Fitting a nanobody to an arginine-rich helix

The chemical problem at this site was a helix on which positively charged arginines lay beside greasy leucine and methionine side chains. An arginine offers a charged tip and a hydrocarbon stem, so a partner can pair with it, hydrogen-bond to it or lie against it. The target was a response regulator receiver protein from Desulfotignum, possibly a single domain of it, and the binder was a nanobody. All structures and binding effects here were computed, and none was measured.

Target sequence: MKIILVDDETKFINMLARRLSLRGLDADVAYSGEQALEKAAQTRYDIAVLDMKMPGMSGLALKNKLLKKLPDIKFIFVTGHGGVDKNGNSDLSEEIFLAKPLNIDTLIDTIQQQIHPHK

Starting nanobody: QVQLQESGGGLVQPGGSLRLSCIASGRNLIIYAMGWFRQVPGKERTFVSGIEWESGSTYYVNSVKGRFTISRDRAKNTVYLQMNSLKPEDTAVYYCAADYSNGNENYWGQGTQVTVSS

Numbering ran sequentially along each chain, without an antibody scheme. The site comprised the target's helical Met15, Arg18, Arg19, Ser21, Leu22, Arg23 and Ile104, plus Gly24 in a loop. The nanobody approached with its framework and its CDR loops. Every substitution was made in the nanobody, on the best design so far, called the current lead.

Trial 1. The substitutions p.Glu52Lys in CDR2 and p.Asn104Arg in CDR3 were predicted to bind worse than the starting design. Glu52 had formed a salt bridge with target Arg23, whereas lysine only lay against it. Position 104 stayed peripheral, and nearby framework contacts rearranged. Adding positive charge against a positive helix was a plausible cost, though neither substitution was isolated.

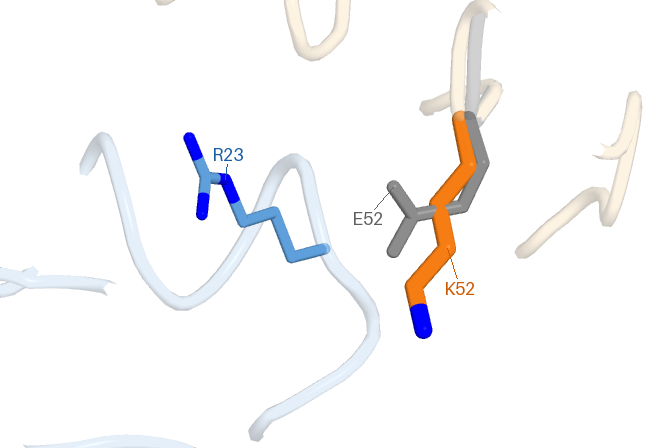
Position 52 in p.Glu52Lys beside target Arg23, with the old side chain gray, the new one orange and target residues blue. Here and below, any dashes link polar atoms that lie close in one sampled model; the text follows the consensus of the predictions, so the two can differ.

Trial 2. Combining p.Glu52Trp in CDR2 with p.Ala98Gln in CDR3 gave a far poorer predicted binder. No reliable complex emerged, so there were no new contacts to inspect. Tryptophan removed the charge that had paired with target Arg23, while glutamine enlarged a residue that had grazed Arg18 and Leu22. Crowding was possible at either place.

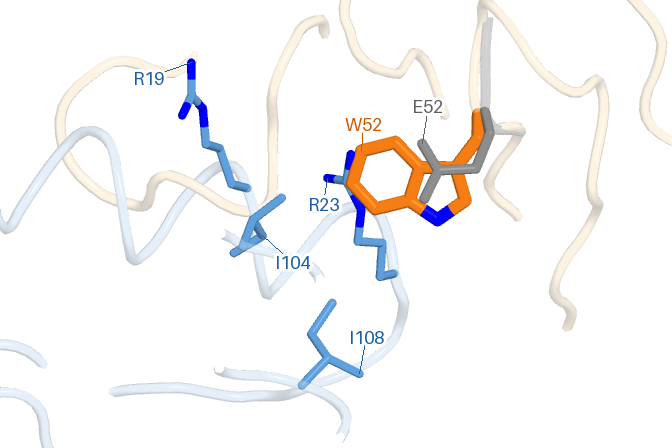
The p.Glu52Trp variant overlaid on the earlier pose, with target Arg19, Arg23, Ile104 and Ile108.

Trial 3. With p.Gly50Val in CDR2 and p.Asn106Gln in CDR3, the nanobody underperformed badly in silico and could not be placed with confidence. Asn106 had made no consistent contact, but Gly50 had sat just within reach of target Leu22. Glycine has no side chain, so a branched valine may have filled space that the helix needed.

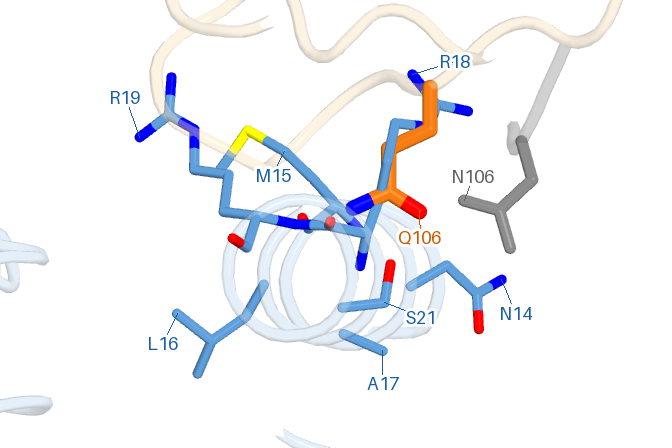
The p.Asn106Gln substitution overlaid on the earlier pose, near target Met15, Arg18 and Arg19.

Trial 4. Next came p.Gly50Asn and, in CDR3, p.Glu105Asn, together expected to reduce affinity sharply. The binding mode became uncertain. Glu105 had hydrogen-bonded to target Arg18 through a backbone group, while asparagine at 50 brought a polar amide toward the nonpolar Leu22. Either change could have contributed.

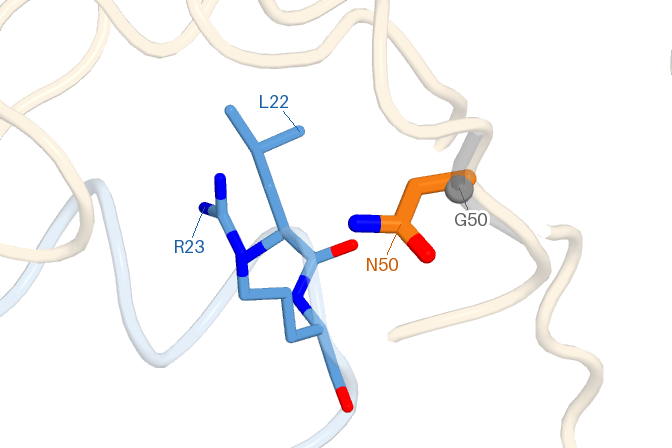
The p.Gly50Asn substitution overlaid on the earlier pose, beside target Leu22 and Arg23.

Trial 5. Two CDR3 substitutions, p.Asp99Gln and p.Tyr107Leu, made a much poorer predicted binder, with no dependable pose. Asp99 had rested on target Arg19 and formed salt bridges with Arg19 and Arg23, which a neutral glutamine cannot do. Tyr107 had only brushed Arg18, making the lost charge the likelier cause.

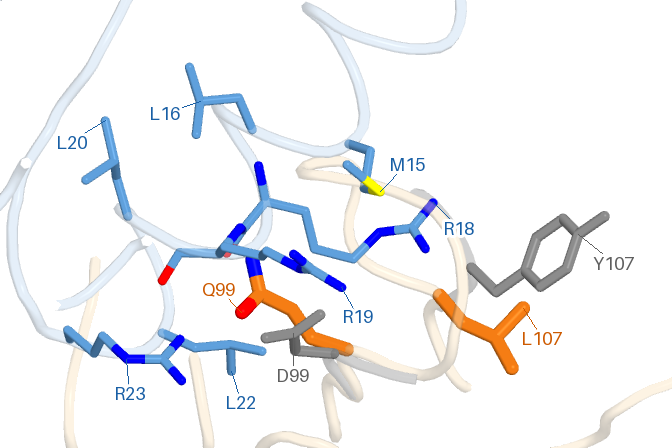
The p.Asp99Gln and p.Tyr107Leu substitutions overlaid on the earlier pose, with target Arg18, Arg19 and Arg23.

Trial 6. The CDR3 pair p.Ala98Met and p.Glu105Asp left predicted affinity about unchanged, and the current lead stayed. Methionine made only faint contact with target Leu22, and the nanobody's new Asp105 lost the backbone hydrogen bond to Arg18. That bond therefore looked dispensable, pointing suspicion in trial 4 toward position 50.

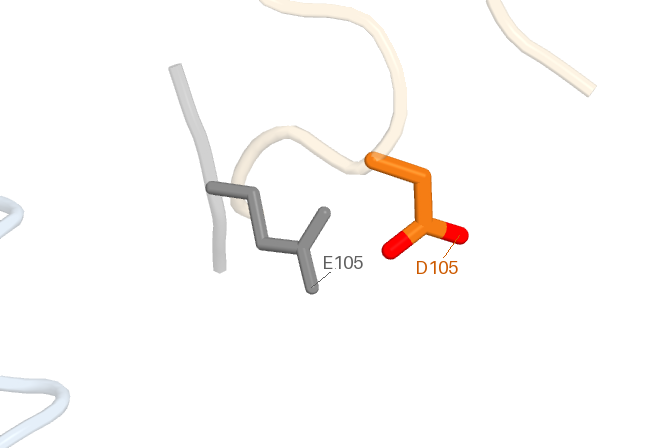
The p.Glu105Asp substitution, with no target residue close enough to be drawn.

Trial 7. A variant carrying p.Asp99Val and p.Tyr100Asn, both in CDR3, underperformed in silico. Valine settled against target Arg18 and Leu22, giving up the salt bridges to Arg19 and Arg23. Position 100 lost its slight touch on Arg18. Nonpolar contact apparently could not repay the missing charge pairing.

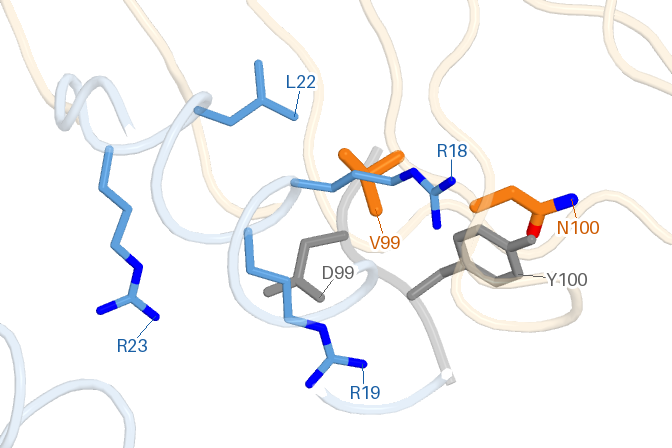
The p.Asp99Val and p.Tyr100Asn substitutions among target Arg18, Arg19, Leu22 and Arg23.

Trial 8. On its own, p.Asp99Tyr was predicted to bind far worse, and no trustworthy complex was found. Here the loss belonged to position 99 alone. A large neutral ring had replaced the small carboxylate serving target Arg19 and Arg23, so both size and charge may have mattered.

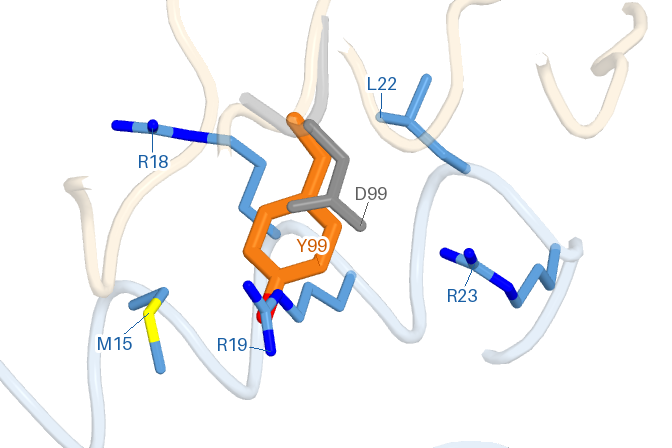
The p.Asp99Tyr substitution overlaid on the earlier pose, near target Arg19, Leu22 and Arg23.

Trial 9. Introducing p.Gly35Thr in CDR1 and p.Gly103Ser in CDR3 was expected to reduce affinity greatly. The nanobody no longer had a well-defined position. Gly35 had skimmed target Leu22, and Gly103 had skimmed Arg18. The new side chains might have obstructed the helix or restricted backbone shapes that glycine allows.

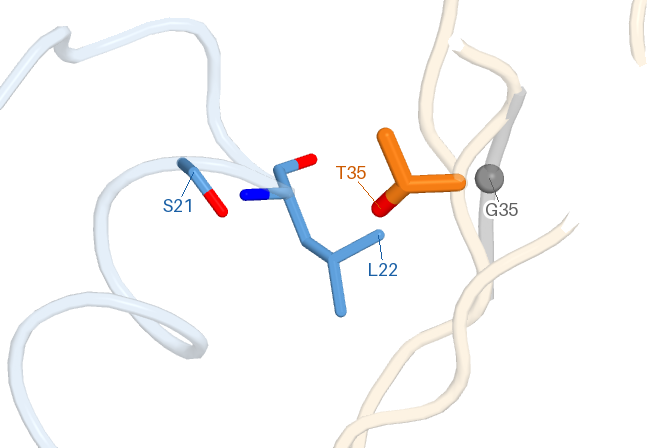
The p.Gly35Thr substitution overlaid on the earlier pose, beside target Ser21 and Leu22.

Trial 10. The design with p.Gly50Tyr and p.Asn104Ser was a far poorer predicted binder, lacking a credible pose. In CDR3, Asn104 had been only at the fringe of target Lys11 and Arg18. The more suspect change was tyrosine, whose ring demanded considerable room near Leu22.

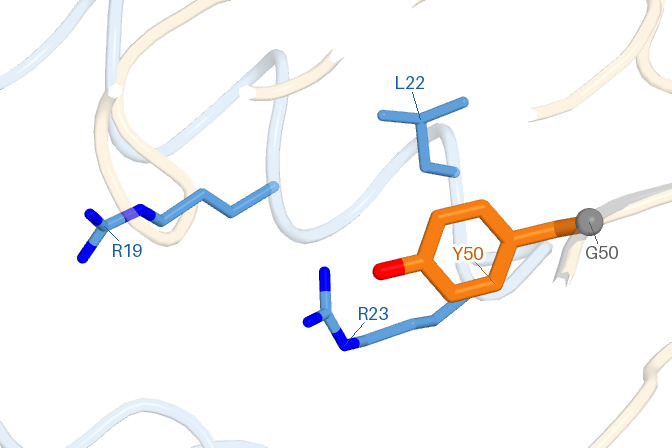
The p.Gly50Tyr substitution overlaid on the earlier pose, with target Arg19, Leu22 and Arg23.

Trial 11. In CDR1, p.Tyr32Lys performed about the same as the current lead in silico and was not kept. Tyrosine had lightly touched target Arg19 and Arg23. Lysine lightly touched Arg23 and the target's Asp105, without forming a salt bridge. The ring seemed to contribute little in this design.

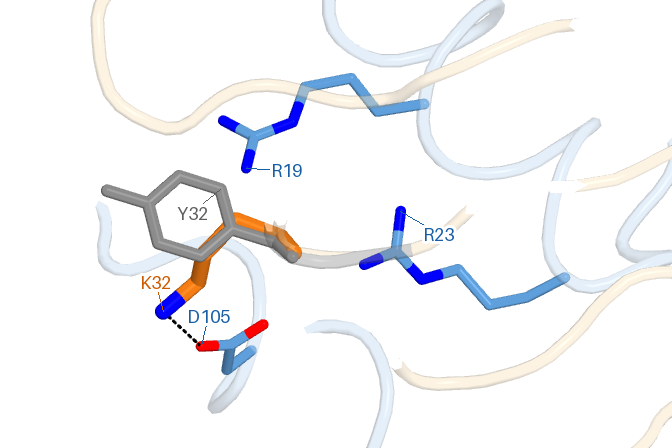
The p.Tyr32Lys substitution near target Arg19, Arg23 and Asp105.

Trial 12. The single substitution p.Gly50Arg was predicted to bind much worse, leaving the complex unresolved. Arginine brought bulk toward target Leu22 and positive charge toward the neighboring arginines. Since variants with valine, asparagine and tyrosine here had fared similarly, lack of room was the simplest shared explanation.

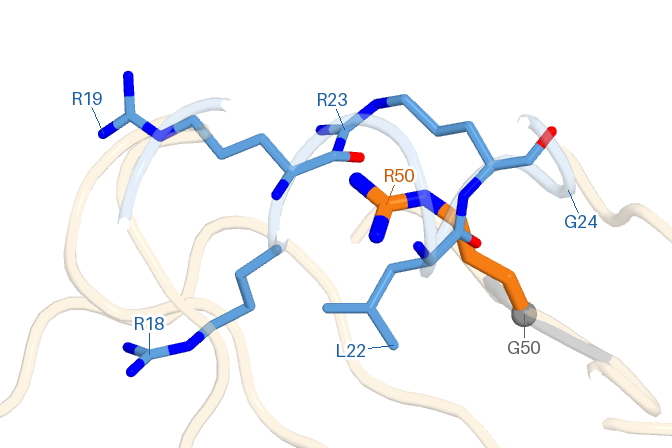
The p.Gly50Arg substitution overlaid on the earlier pose, with target Arg19, Leu22 and Arg23.

Trial 13. Together, p.Gly103Ser and p.Asn106Asp in CDR3 gave a comparable predicted binder, which was not adopted. Previously unengaged, position 106 gained a salt bridge with target Arg18, but the nanobody's Glu52 lost its bridge to Arg23, perhaps offsetting the gain. Serine just reached Met15 and Arg18. Its tolerance here suggested that threonine at 35 had been the trouble in trial 9.

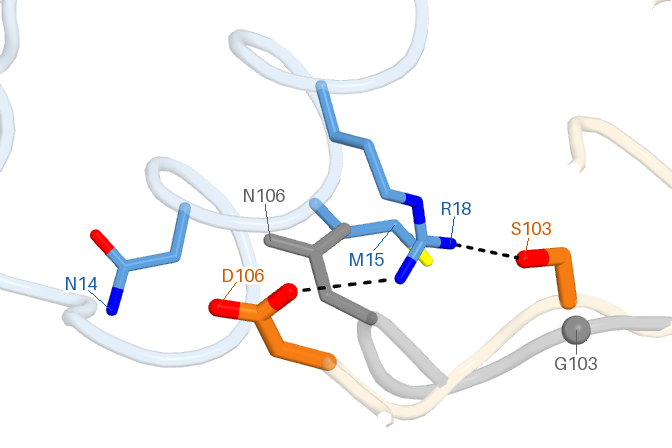
The p.Asn106Asp and p.Gly103Ser substitutions beside target Asn14, Met15 and Arg18.

Trial 14. Pairing p.Ile30Thr in CDR1 with p.Glu52Ile in CDR2 was expected to enhance affinity, and this design became the current lead. Position 30 made no lasting contact either way. Isoleucine traded the salt bridge for packing against target Arg23 and removed a negative charge near the target's Asp105.

Around it, the nanobody's Tyr32 gained a hydrogen bond to Arg23 and Phe47 gained contact with the same residue, while Asp99 now bridged to Arg18 and Arg19. A compact, neutral side chain may have suited the arginine's stem better than charged lysine or bulky tryptophan, although position 52 was never changed alone.

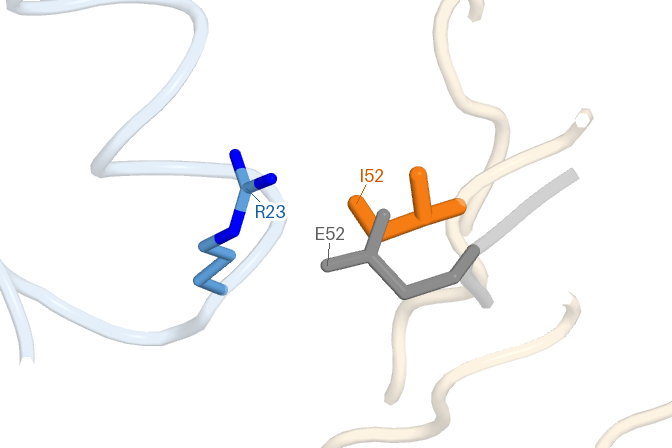
The p.Glu52Ile substitution beside target Arg23.

Trial 15. The CDR2 substitutions p.Ile51Pro and p.Tyr59Trp underperformed severely in silico, yielding no convincing pose. Ile51 had made no regular target contact, but proline could have distorted the backbone between positions 50 and 52. Tyr59 had lain against target Arg23, where a larger ring might not have fitted.

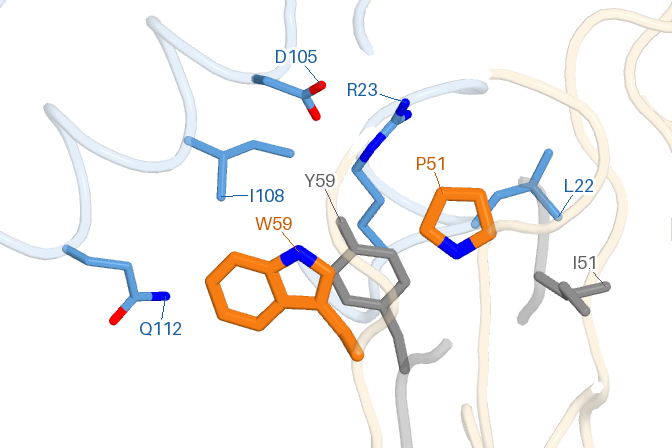
The p.Tyr59Trp and p.Ile51Pro substitutions, with target Leu22, Arg23 and Asp105 among the residues drawn.

Trial 16. With p.Glu105Arg and p.Asn106Leu in CDR3, the nanobody was predicted to bind better, and both were carried forward. Position 105 remained at the edge of target Arg18 despite its reversed charge. Asn106 had by now come to rest on Arg18, and leucine kept that contact while reaching Leu22. The added hydrophobic contact was the likelier benefit, though it was not isolated.

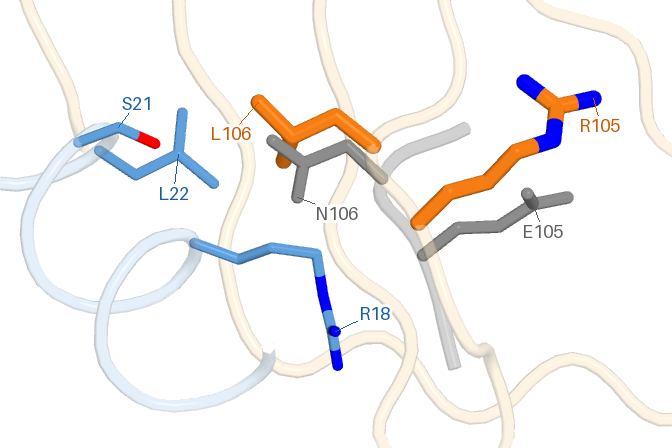
The p.Asn106Leu and p.Glu105Arg substitutions near target Arg18, Ser21 and Leu22.

Trial 17. Made alone, p.Asp99Glu produced a poorer predicted binder. Aspartate had bridged to target Arg18 and Arg19, whereas glutamate lay along Arg19 and paired only with it. The charge was unchanged, so the extra methylene probably moved the carboxylate away from a spot the arginines could share.

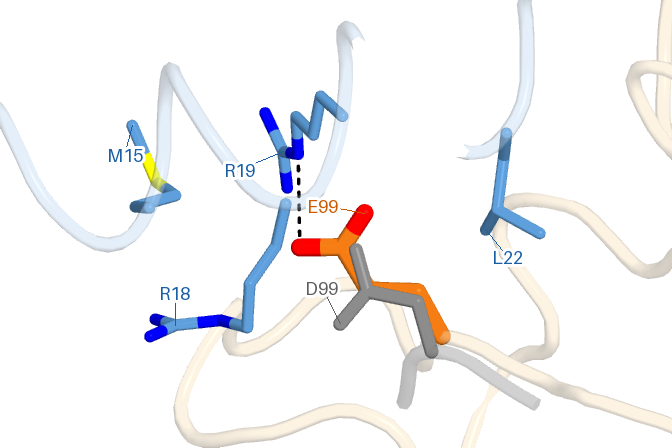
The p.Asp99Glu substitution among target Met15, Arg18, Arg19 and Leu22.

Trial 18. The CDR1 substitution p.Tyr32Thr outperformed the current lead in silico and replaced it. Threonine kept the hydrogen bond to target Arg23 but shed the ring's contact with Arg19, and the pose shifted. The nanobody's Ala33 came against Arg23, while in the framework Phe37 met Arg18 and Glu44 formed a salt bridge with it.

In exchange, Asp99 released Arg18, and Phe47 left target Arg23 and Gly24. A short hydroxyl-bearing side chain may have allowed a better seating, which the long lysine had not offered in the earlier design.

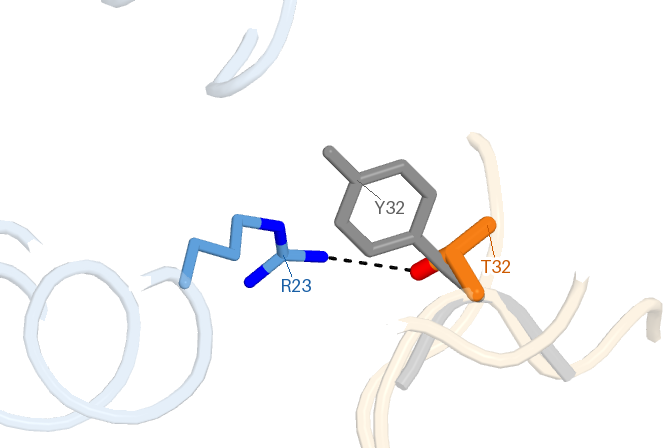
The p.Tyr32Thr substitution beside target Arg23.

Trial 19. In CDR3, p.Tyr100Arg and p.Leu106Ser were expected to reduce affinity, so the current lead stayed. Leu106 had covered target Met15, Arg18 and Arg19, while serine scarcely reached Met15 and Arg19. The nanobody's Ala33 also lost contact with Leu22. Position 100, previously uninvolved, now put a positive charge near Arg19. Lost packing and repulsion could each have played a part.

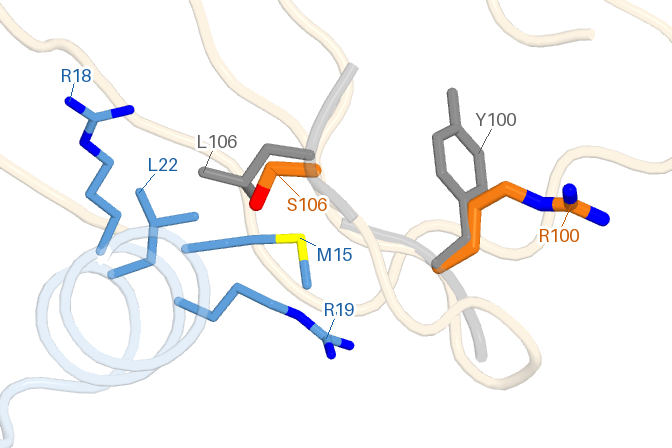
The p.Leu106Ser and p.Tyr100Arg substitutions with target Met15, Arg18, Arg19 and Leu22.

The best design overall came from trial 18 and carried p.Ile30Thr, p.Tyr32Thr, p.Glu52Ile, p.Glu105Arg and p.Asn106Leu. It was predicted to bind far better than the starting nanobody, with a confidently modelled interface.

Final sequence: QVQLQESGGGLVQPGGSLRLSCIASGRNLTITAMGWFRQVPGKERTFVSGIIWESGSTYYVNSVKGRFTISRDRAKNTVYLQMNSLKPEDTAVYYCAADYSNGNRLYWGQGTQVTVSS

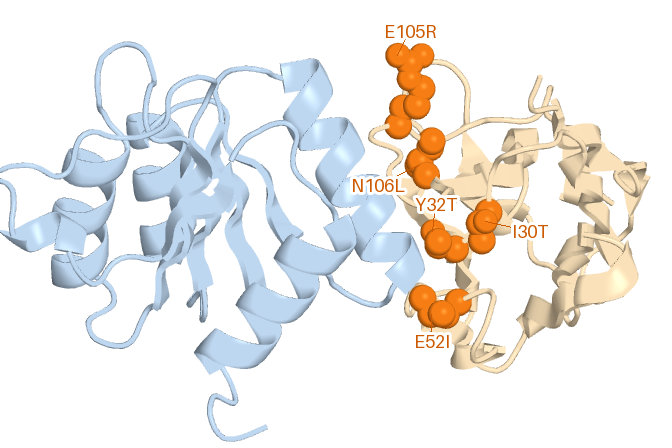
The final complex, with the target pale blue, the nanobody pale orange and side chains differing from the start as orange spheres.

For this target, the predictions favored a few well-placed acids surrounded by nonpolar contact. The nanobody's Asp99 paired with target Arg19 and Arg23, and every replacement tried fared worse, even glutamate. Framework Glu44 paired with Arg18. Around target Arg23, the preferred arrangement had a small hydrogen-bonding Thr32, an aliphatic Ile52, and Ala33 and Tyr59 lying alongside.

Target Leu22 was covered by Ala33 and the aromatic Phe37 and Phe47. At the other end of the site, a hydrophobic Leu106 spanned target Met15, Arg18 and Arg19, Trp108 joined Phe37 against Arg18, and Gly103 made a backbone hydrogen bond to Arg19. Several of these residues were never varied, so their roles rested on modelled contacts alone.

The predictions argued against any side chain at position 50 and against changing the charge or length of Asp99. Less certainly, because the substitutions came in pairs, they disfavored enlarging Gly35, putting lysine or tryptophan at 52, combining proline at 51 with tryptophan at 59, and shrinking Leu106 to serine. Overall, they favored leaving room for the helix and covering its arginines' stems as well as pairing their charges.